Interviewer: What does the binder cover on its target?

Designer: Mostly one face of a helical stretch, where greasy isoleucines sit among acidic and amide side chains. Beside it runs a strand edge with exposed backbone, a lysine and an acidic loop residue. The binder is a nanobody, a single antibody domain, and it reaches this surface with its three variable loops (CDRs) and some framework.

Interviewer: Which protein is the target, and how firm is the evidence?

Designer: It is the EndoU domain-containing protein from Moraxella bovoculi, perhaps one domain of it. Every structure here, and every gain, loss or tie in binding, is calculated, not measured.

Interviewer: May I have the sequences? I'll number each chain sequentially from its first residue, not by an antibody scheme.

Target: MSSHIFYLFPEDWSDEKIINATIQVGNTRSIATRPRDNATLHQFQIDGINIEVIKIGDNVTSSYPCGNNCTSLEDFIK

Starting binder: DVQLVESGGGLVQPGGSLRLSCAASESISSIDEIAWYRQGPGEQRELVAVISIESTKWYADSVKGRFTISRDNAKNMVYLLMSNLRPEDTAVYYCNRFREPPWGQGTQVTVSS

This is the structural model for those sequences.
């Protein structure tokens, strides 16, 4: 994840803060598991920012602030 | 506090593999995030991979799919398995607690035909 081209996170968050927040969200219990690839969906709020993380196994594959538009459990498992 | 010592670097051909080791002077079982950094010739140090105590892993885009970070808390070891190495992976590799500057001498990886 390259932080310089992703202005979705607050501008005052450093690359390392974004990565730390991503890891903290990824540490939470998943709310859904996608059957075709066993990807897991994680959603948690860090410093007032709703963040969605997708993992395959232990590996983060996606991280972004989702606001009020986080992926639903139903949509994730389809 | 905790001293982390890197080893396992070497000279390897493009497409090759190496496993780097990071030995801790004390227990790492309570250390949440441990990271590998690297610094290539004339370049700034960059973050390569992070592993949390809960085993969540993050990788820089440049190494994703080729590098694997792991930790063995019982042995106080952290590893970086590097596969399909490229000349641009040539660097001194450092292991330290995430968000802290590297403290060791690092281990040199040179990828050259």
């Amino acid at each position: 994840m390259s932080s310089h081209i992703f202005y979705l996170f607050p501008e005052d968050w450093s690359d390392e803060k974004i990565i730390n927040a991503t890891i903290q969200v990824g540490n939470t219990r998943s709310i859904a598991t996608r059957p075709r690839d066993n990807a897991t969906l994680h959603q948690f709020q860090i410093d007032g920012i709703n963040i969605e993380v997708i993992k395959i196994g232990d590996n983060v594959t996606s991280s972004y602030p989702c606001g009020n538009n986080c992926t639903s459990l139903e949509d994730f498992i389809k | 506090d905790v001293q982390l010592v890197e080893s396992g670097g070497g000279l390897v051909q493009p497409g090759g593999s190496l496993r780097l080791s990071c030995a801790a002077s004390e227990s790492i079982s309570s250390i949440d995030e441990i990271a590998w950094y690297r610094q290539g010739p004339g370049e700034q140090r960059e973050l390569v991979a992070v592993i949390s105590i809960e085993s969540t892993k993050w990788y820089a885009d440049s190494v994703k799919g080729r590098f694997t970070i792991s930790r063995d808390n019982a042995k106080n070891m952290v590893y970086l398995l590097m596969s399909n190495l490229r000349p641009e992976d040539t660097a001194v590799y450092y292991c330290n607690r995430f968000r802290e500057p590297p403290w060791g001498q690092g281990t040199q990886v040179t990828v050259s035909s």

Interviewer: The first trial makes two changes, E33N in CDR1 and E54Q in CDR2. Does the variant bind the target less or more avidly than the starting design?

Designer: More avidly, by prediction, so both changes carry forward. E33 packs against the target's I23, whereas N33 hydrogen-bonds to its N20. Q54 keeps E54's packing on N27. Perhaps neutral amides suit these amide neighbors better than acids do, but the trial can't separate the two changes.

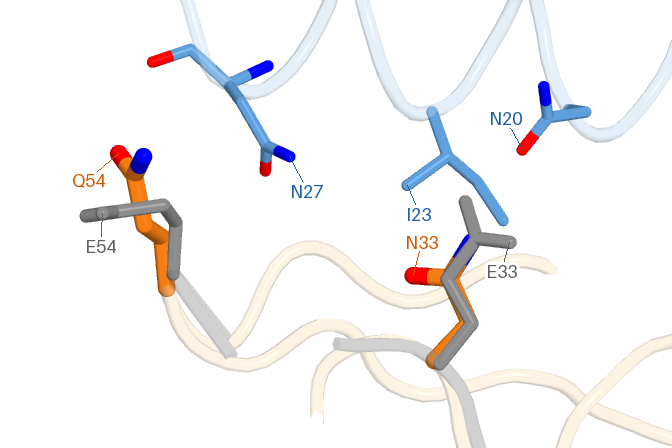
Binder changes E33N and E54Q near target residues N20, I23 and N27, with old side chains gray, new ones orange and the target blue. Throughout, dashed lines are the polar contacts of just the one model drawn; some don't hold up in repeat predictions, and the text doesn't count them.

Interviewer: If the binder then carries T56A in CDR2 and R99K in CDR3, does its binding get stronger?

Designer: No, it is predicted to weaken greatly, and the running best stands. T56 packs on the target's I23, G26 and K55, and its side chain hydrogen-bonds to N27, K55 and the backbone of G26. R99 packs on E16. The variant has no reliable modelled pose, so its new contacts can't be read. Alanine probably gives up too much, losing bulk and hydroxyl together.

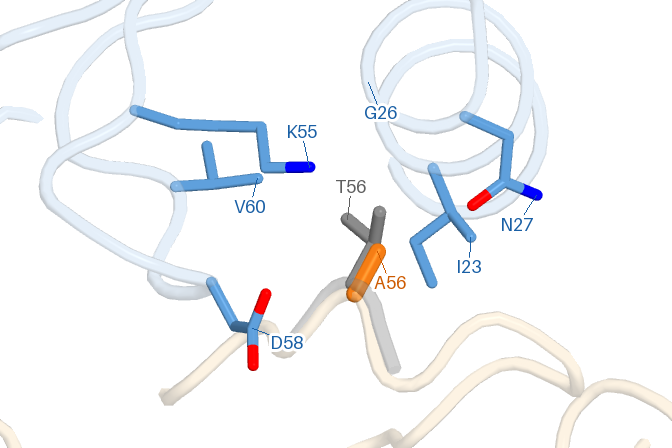
T56A laid onto the earlier design's pose, near target residues I23, G26, N27, K55, D58 and V60.

Interviewer: Does the pair S52R, in CDR2, and F98E, in CDR3, leave binding intact?

Designer: No, the prediction is a large loss, and neither change is kept. S52 hydrogen-bonds to the target's N27, while F98 packs on E16, I19 and N20. With both replaced, the model finds no dependable way to dock. A likely problem is E98, which would put a negative charge near the target's own acidic E16.

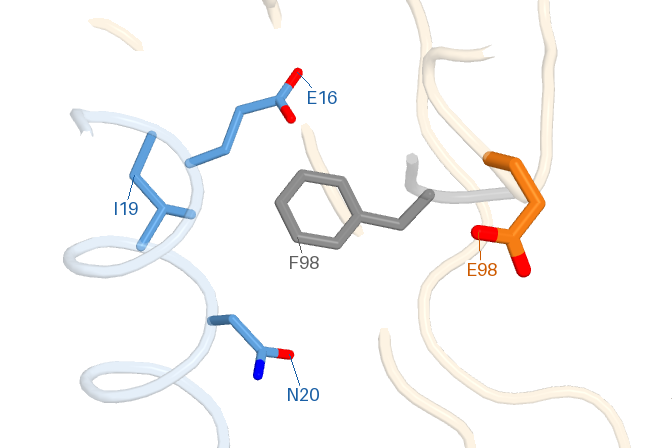
F98E laid onto the earlier design's pose, near target residues E16, I19 and N20.

Interviewer: Next come K57R, at the end of CDR2, and F98I. Is the variant less or more avid than the running best?

Designer: Less avid, the prediction says, by a plain margin, so the changes are dropped. R57 keeps the backbone-to-backbone hydrogen bonds with the target's D58 and V60 and forms a salt bridge with D58. I98 still packs on E16 and N20 but no longer on I19. Q54 gains a hydrogen bond to N27, and D61 loses one to S3. These mixed contacts don't settle the cause.

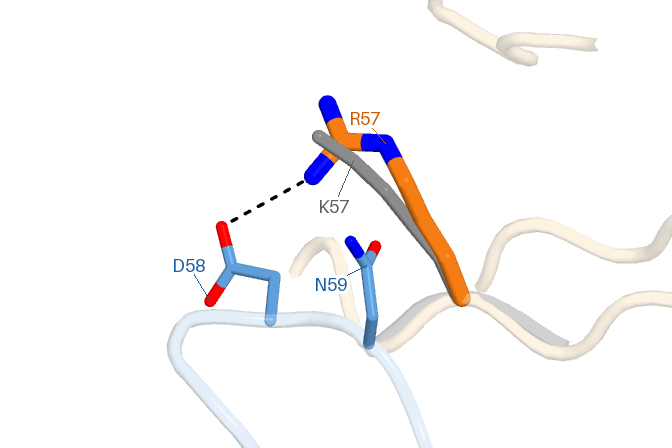
K57R beside target residues D58 and N59.

Interviewer: With T56Y and F98N on the running best, does binding get stronger?

Designer: No, it is expected to weaken severely, and the running best is unchanged. Threonine's packing and hydrogen bonds at 56 and phenylalanine's packing at 98 are both replaced, and no trustworthy pose emerges. One plausible reason is that polar N98 offers little greasy surface to the target's I19.

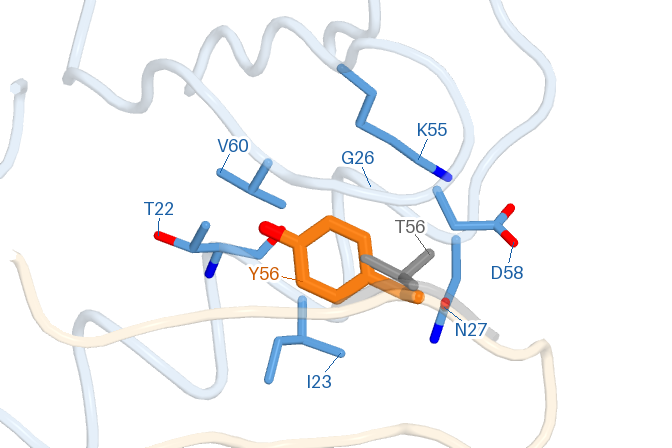
T56Y laid onto the earlier design's pose, near target residues T22, I23, G26, N27, K55, D58 and V60.

Interviewer: Now three changes together: S55G in CDR2, with F98L and R99N in CDR3. Does binding survive?

Designer: Yes, and it is predicted to improve, so all three carry forward. Like S55, G55 only grazes the target's D58. L98 packs on E16 alone, without F98's contacts to I19 and N20, and N99 still packs on E16. Elsewhere, V50 now reaches I19 and W58 reaches V60, but S52 loses its bond to N27 and T56 its contacts with G26. The contacts don't clearly explain the gain.

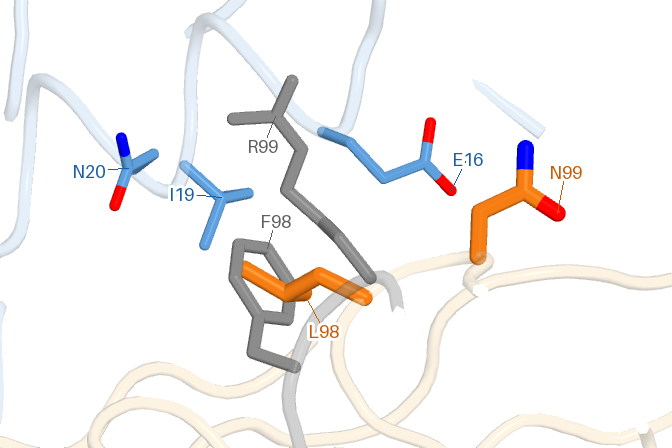
F98L and R99N beside target residues E16, I19 and N20.

Interviewer: On that new running best, N33T, G55A and T56I are tried. Less avid, or more?

Designer: Equally avid, as far as the predictions can tell, so the running best stays. T33 loses the hydrogen bond to the target's N20, and A55 makes only slight contact with D58. I56 gives up hydrogen bonds to N27 and K55 but packs on I23, G26 and N27. Greasy packing at 56 may offset the lost polar contacts, though the three changes can't be told apart.

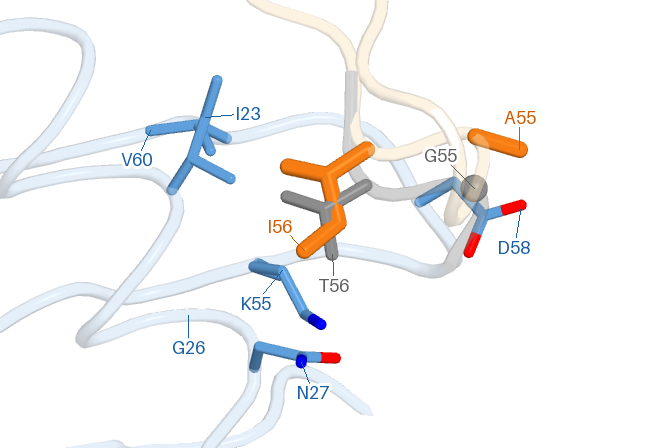
T56I and G55A near target residues I23, G26, N27, K55, D58 and V60.

Interviewer: Would S52V, T56E and K57R, all in CDR2, make binding stronger?

Designer: No, the prediction is much weaker binding, and none is kept. S52 sits lightly by the target's I23 and N27, T56 packs on I23 and bonds to N27 and K55, and K57 has a salt bridge with D58 as well as its backbone bonds. No confident docking survives the changes. E56 may be a poor neighbor for I23, since it sets a charge against a greasy side chain.

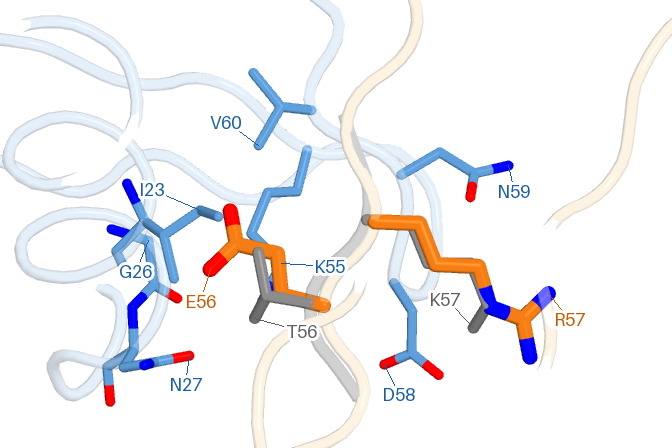
T56E and K57R laid onto the earlier design's pose, near target residues I23, G26, N27, K55, D58, N59 and V60.

Interviewer: Does binding hold with S52G and I53L in CDR2?

Designer: Yes, and the model expects it to improve, so both join the running best. G52 stays only lightly against the target's I23 and leaves N27. Residue 53 has no steady target contact as isoleucine or as leucine. E46 and W58 even lose some packing elsewhere, so the contacts leave this gain unexplained.

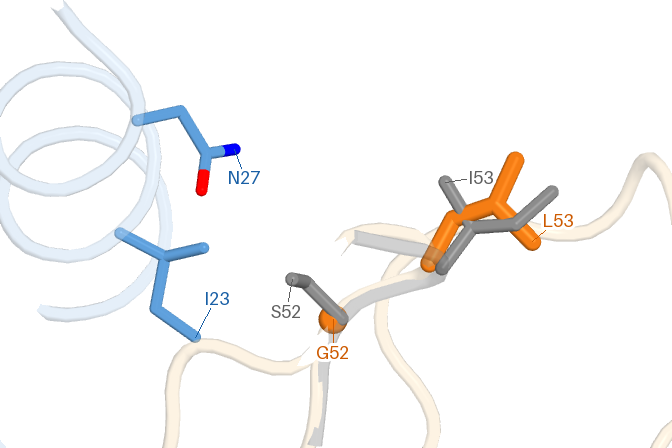
S52G and I53L near target residues I23 and N27.

Interviewer: Then W58R, at the end of CDR2, and N99Q, in CDR3. Is the result more avid or less?

Designer: Far less avid, by prediction, and the running best remains. W58 packs on the target's F6 and I19, and N99 on E16. The variant gives no pose worth reading. R58 probably suits that greasy pair badly, swapping a broad aromatic ring for a charged chain.

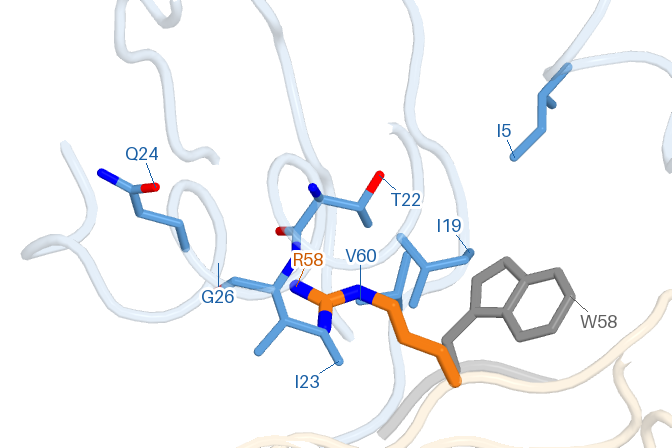
W58R laid onto the earlier design's pose, near target residues I5, I19, T22, I23, Q24, G26 and V60.

Interviewer: If the binder carries Q54S and K57T, does it hold the target more strongly?

Designer: No, it is predicted to bind far more weakly, and the changes are discarded. S54 merely grazes the target's N27, where Q54 packs. T57 keeps the backbone bonds to D58 and V60 and gains a hydrogen bond to N59, but the salt bridge with D58 is gone. V50 also loses I23. Losing the positive charge opposite D58 is a likely contributor.

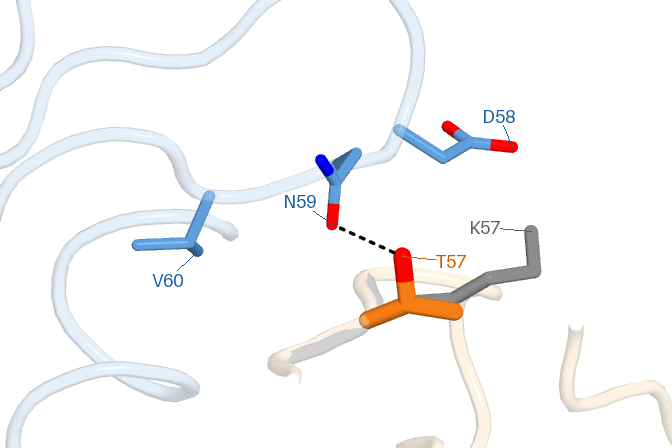
K57T near target residues D58, N59 and V60.

Interviewer: Do T56V and L98M leave binding intact?

Designer: Yes, and it is predicted to get better, so both become part of the running best. V56 keeps the packing on the target's I23 and K55 while losing the hydrogen bonds to N27 and K55. M98 packs on E16, I19 and N20, where L98 reaches only E16. Methionine's longer greasy side chain may help, though the trial doesn't isolate it.

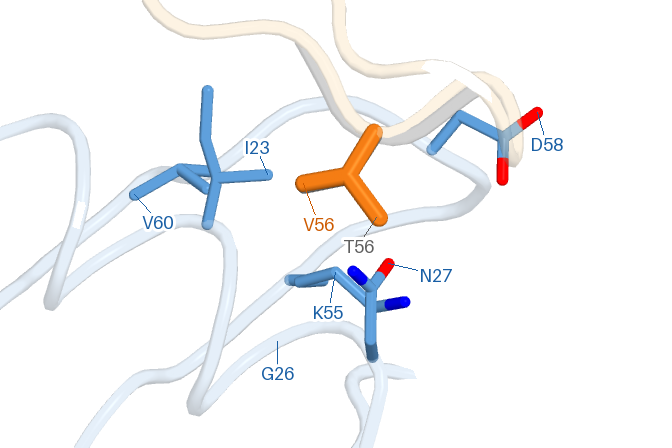
T56V near target residues I23, G26, N27, K55, D58 and V60.

Interviewer: G52S, M98F and N99S come next. Less avid or more?

Designer: Much less avid, according to the prediction, so the running best holds. Yet F98 packs on the same three target residues as M98, S99 hydrogen-bonds to E16, and Q54 gains a bond to N27. The visible losses lie elsewhere: N33 leaves I23, and framework residue L47 leaves D15 and E16. Those contacts don't fully account for so large a drop.

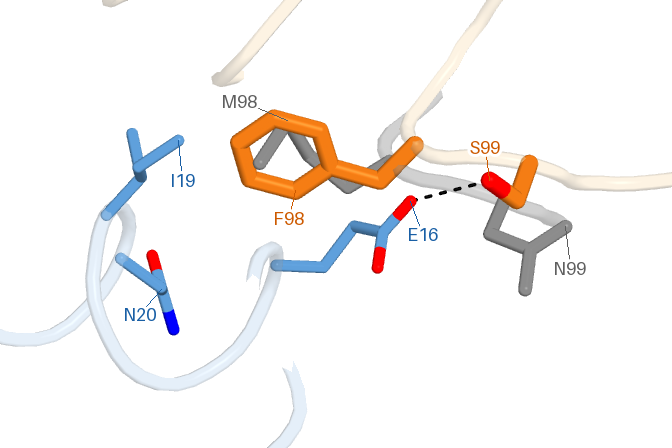
M98F and N99S near target residues E16, I19 and N20.

Interviewer: Does binding strengthen with N33F, G52V and K57Y?

Designer: No, a large weakening is predicted, and none of them is adopted. N33 hydrogen-bonds to the target's N20 and packs on I23, G52 lies lightly against I23, and K57 pairs with D58. The model can't place the variant with confidence. One likely cost is that Y57 has no positive charge to offer D58.

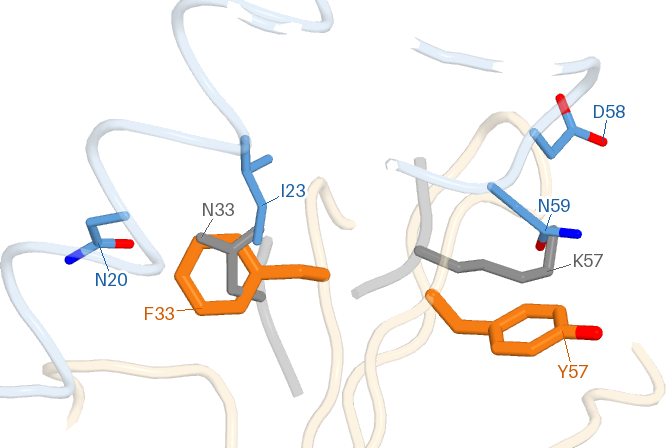
K57Y and N33F laid near target residues N20, I23, D58 and N59.

Interviewer: And V50L with Y59R, both in CDR2: does binding stay intact?

Designer: No, it is expected to suffer badly, and the running best is kept. V50 packs between the target's I19 and I23, while Y59 only skims N59. No believable pose remains to compare. Leucine is just as greasy as valine, so its extra size may be the trouble, but R59 could equally be responsible.

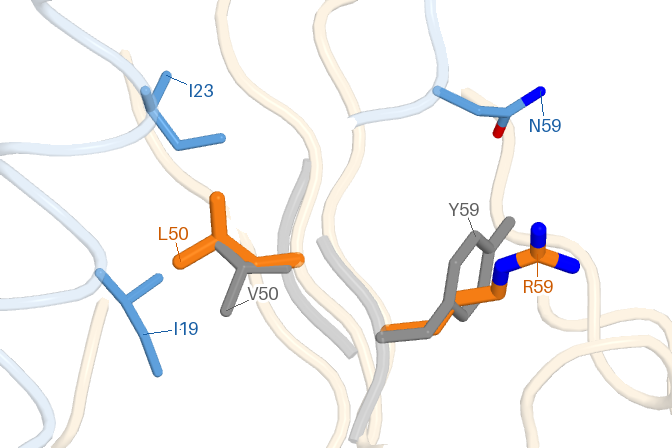
V50L and Y59R near target residues I19, I23 and N59.

Interviewer: With N33P, W58Y and Y59D, does the binder grip more avidly or less?

Designer: Far less avidly, by prediction, and all three are set aside. P33 packs on the target's N20 but loses the hydrogen bond and I23. Y58 packs on I5 and F6, no longer on I19, and D59 stays at the edge of N59. L47 and V50 lose contacts too, though V56 gains G26 and N27. The smaller ring at 58 may cover less greasy surface.

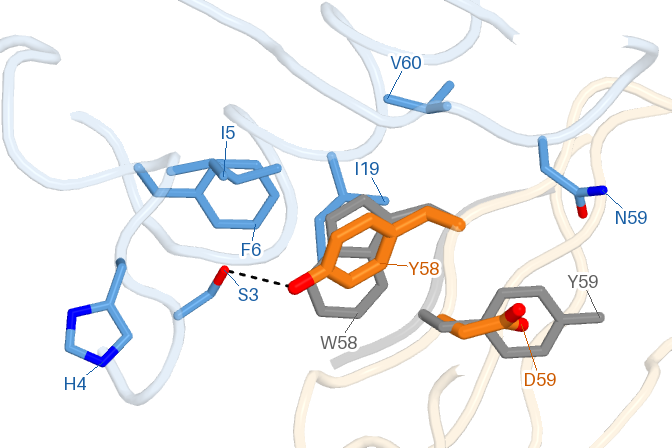
W58Y and Y59D near target residues S3, H4, I5, F6, I19, N59 and V60.

Interviewer: Would N33W and Y59F make binding stronger?

Designer: No, much weaker binding is predicted, and the running best stays put. W33 packs on the target's N20 and I23 but has no hydrogen bond to N20. F59 touches N59 as lightly as Y59 does. L47 again loses D15 and E16. Tryptophan's bulk may disturb the fit nearby, though the contacts can't prove it.

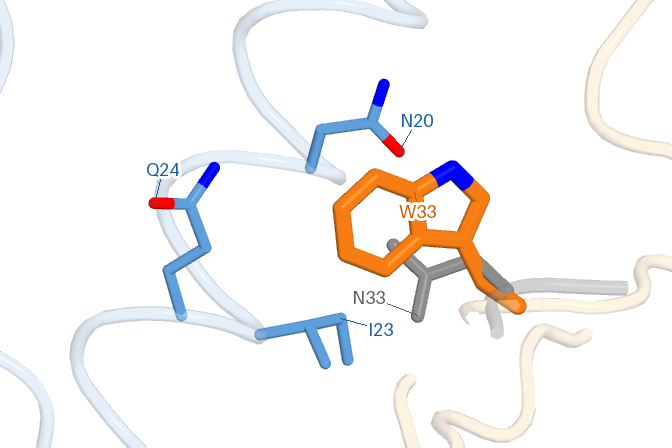
N33W near target residues N20, I23 and Q24.

Interviewer: Does binding come through Q54V and G55R unharmed?

Designer: No, the prediction is a plain loss, smaller than a collapse, and neither change is kept. V54 only brushes the target's N27, R55 is no closer to D58 than G55, and K57 loses its salt bridge with D58. Valine can't match glutamine's polarity beside N27, which may be part of the cost.

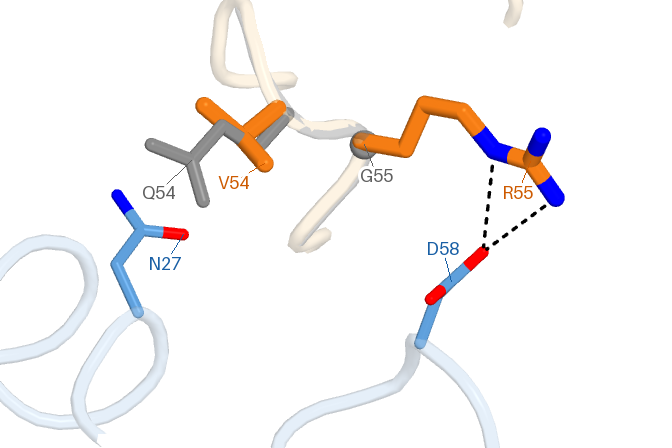
Q54V and G55R near target residues N27 and D58.

Interviewer: Which design stands as the overall best?

Designer: The one carrying T56V and L98M on top of the earlier accepted changes. It is predicted to bind far better than the starting design.

Best design: DVQLVESGGGLVQPGGSLRLSCAASESISSIDNIAWYRQGPGEQRELVAVIGLQGVKWYADSVKGRFTISRDNAKNMVYLLMSNLRPEDTAVYYCNRMNEPPWGQGTQVTVSS

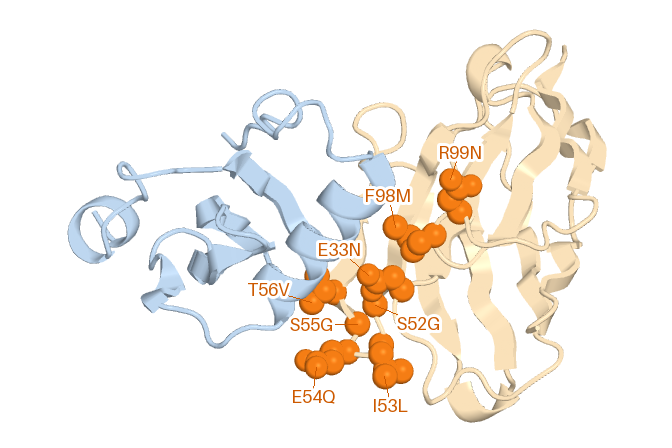
The whole complex, target pale blue and binder pale orange, with side chains that differ from the start as orange spheres.

Interviewer: So what does this target want from a binder?

Designer: Every trial combines changes, so these are leanings in the predictions, not proofs about single residues. Around the target's I19 and I23, they favor compact, greasy V50 and broad, aromatic W58. At 56 they favor a mid-sized greasy side chain: valine is in the best design and isoleucine in a tie, while alanine, tyrosine and glutamate appear only in large losses.

At 98, flexible greasy side chains do best, with leucine and then methionine in improved designs. Acidic or polar replacements there accompany large losses. At 99, asparagine beside E16 is favored over the lysine, glutamine and serine tried.

Interviewer: And the polar positions?

Designer: The predictions favor N33 near N20 and Q54 against N27, and bulky aromatics at 33 appear only in losing sets. K57 matters twice, through backbone bonds to the strand edge and through its charge facing D58. Arginine keeps that charge, yet it too appears only in losing combinations. Glycine is favored at 52 and 55, where contact is slight, and Y59 is best left alone. Above all, avoid putting charge against the greasy patch, and don't judge a variant by its local contacts alone.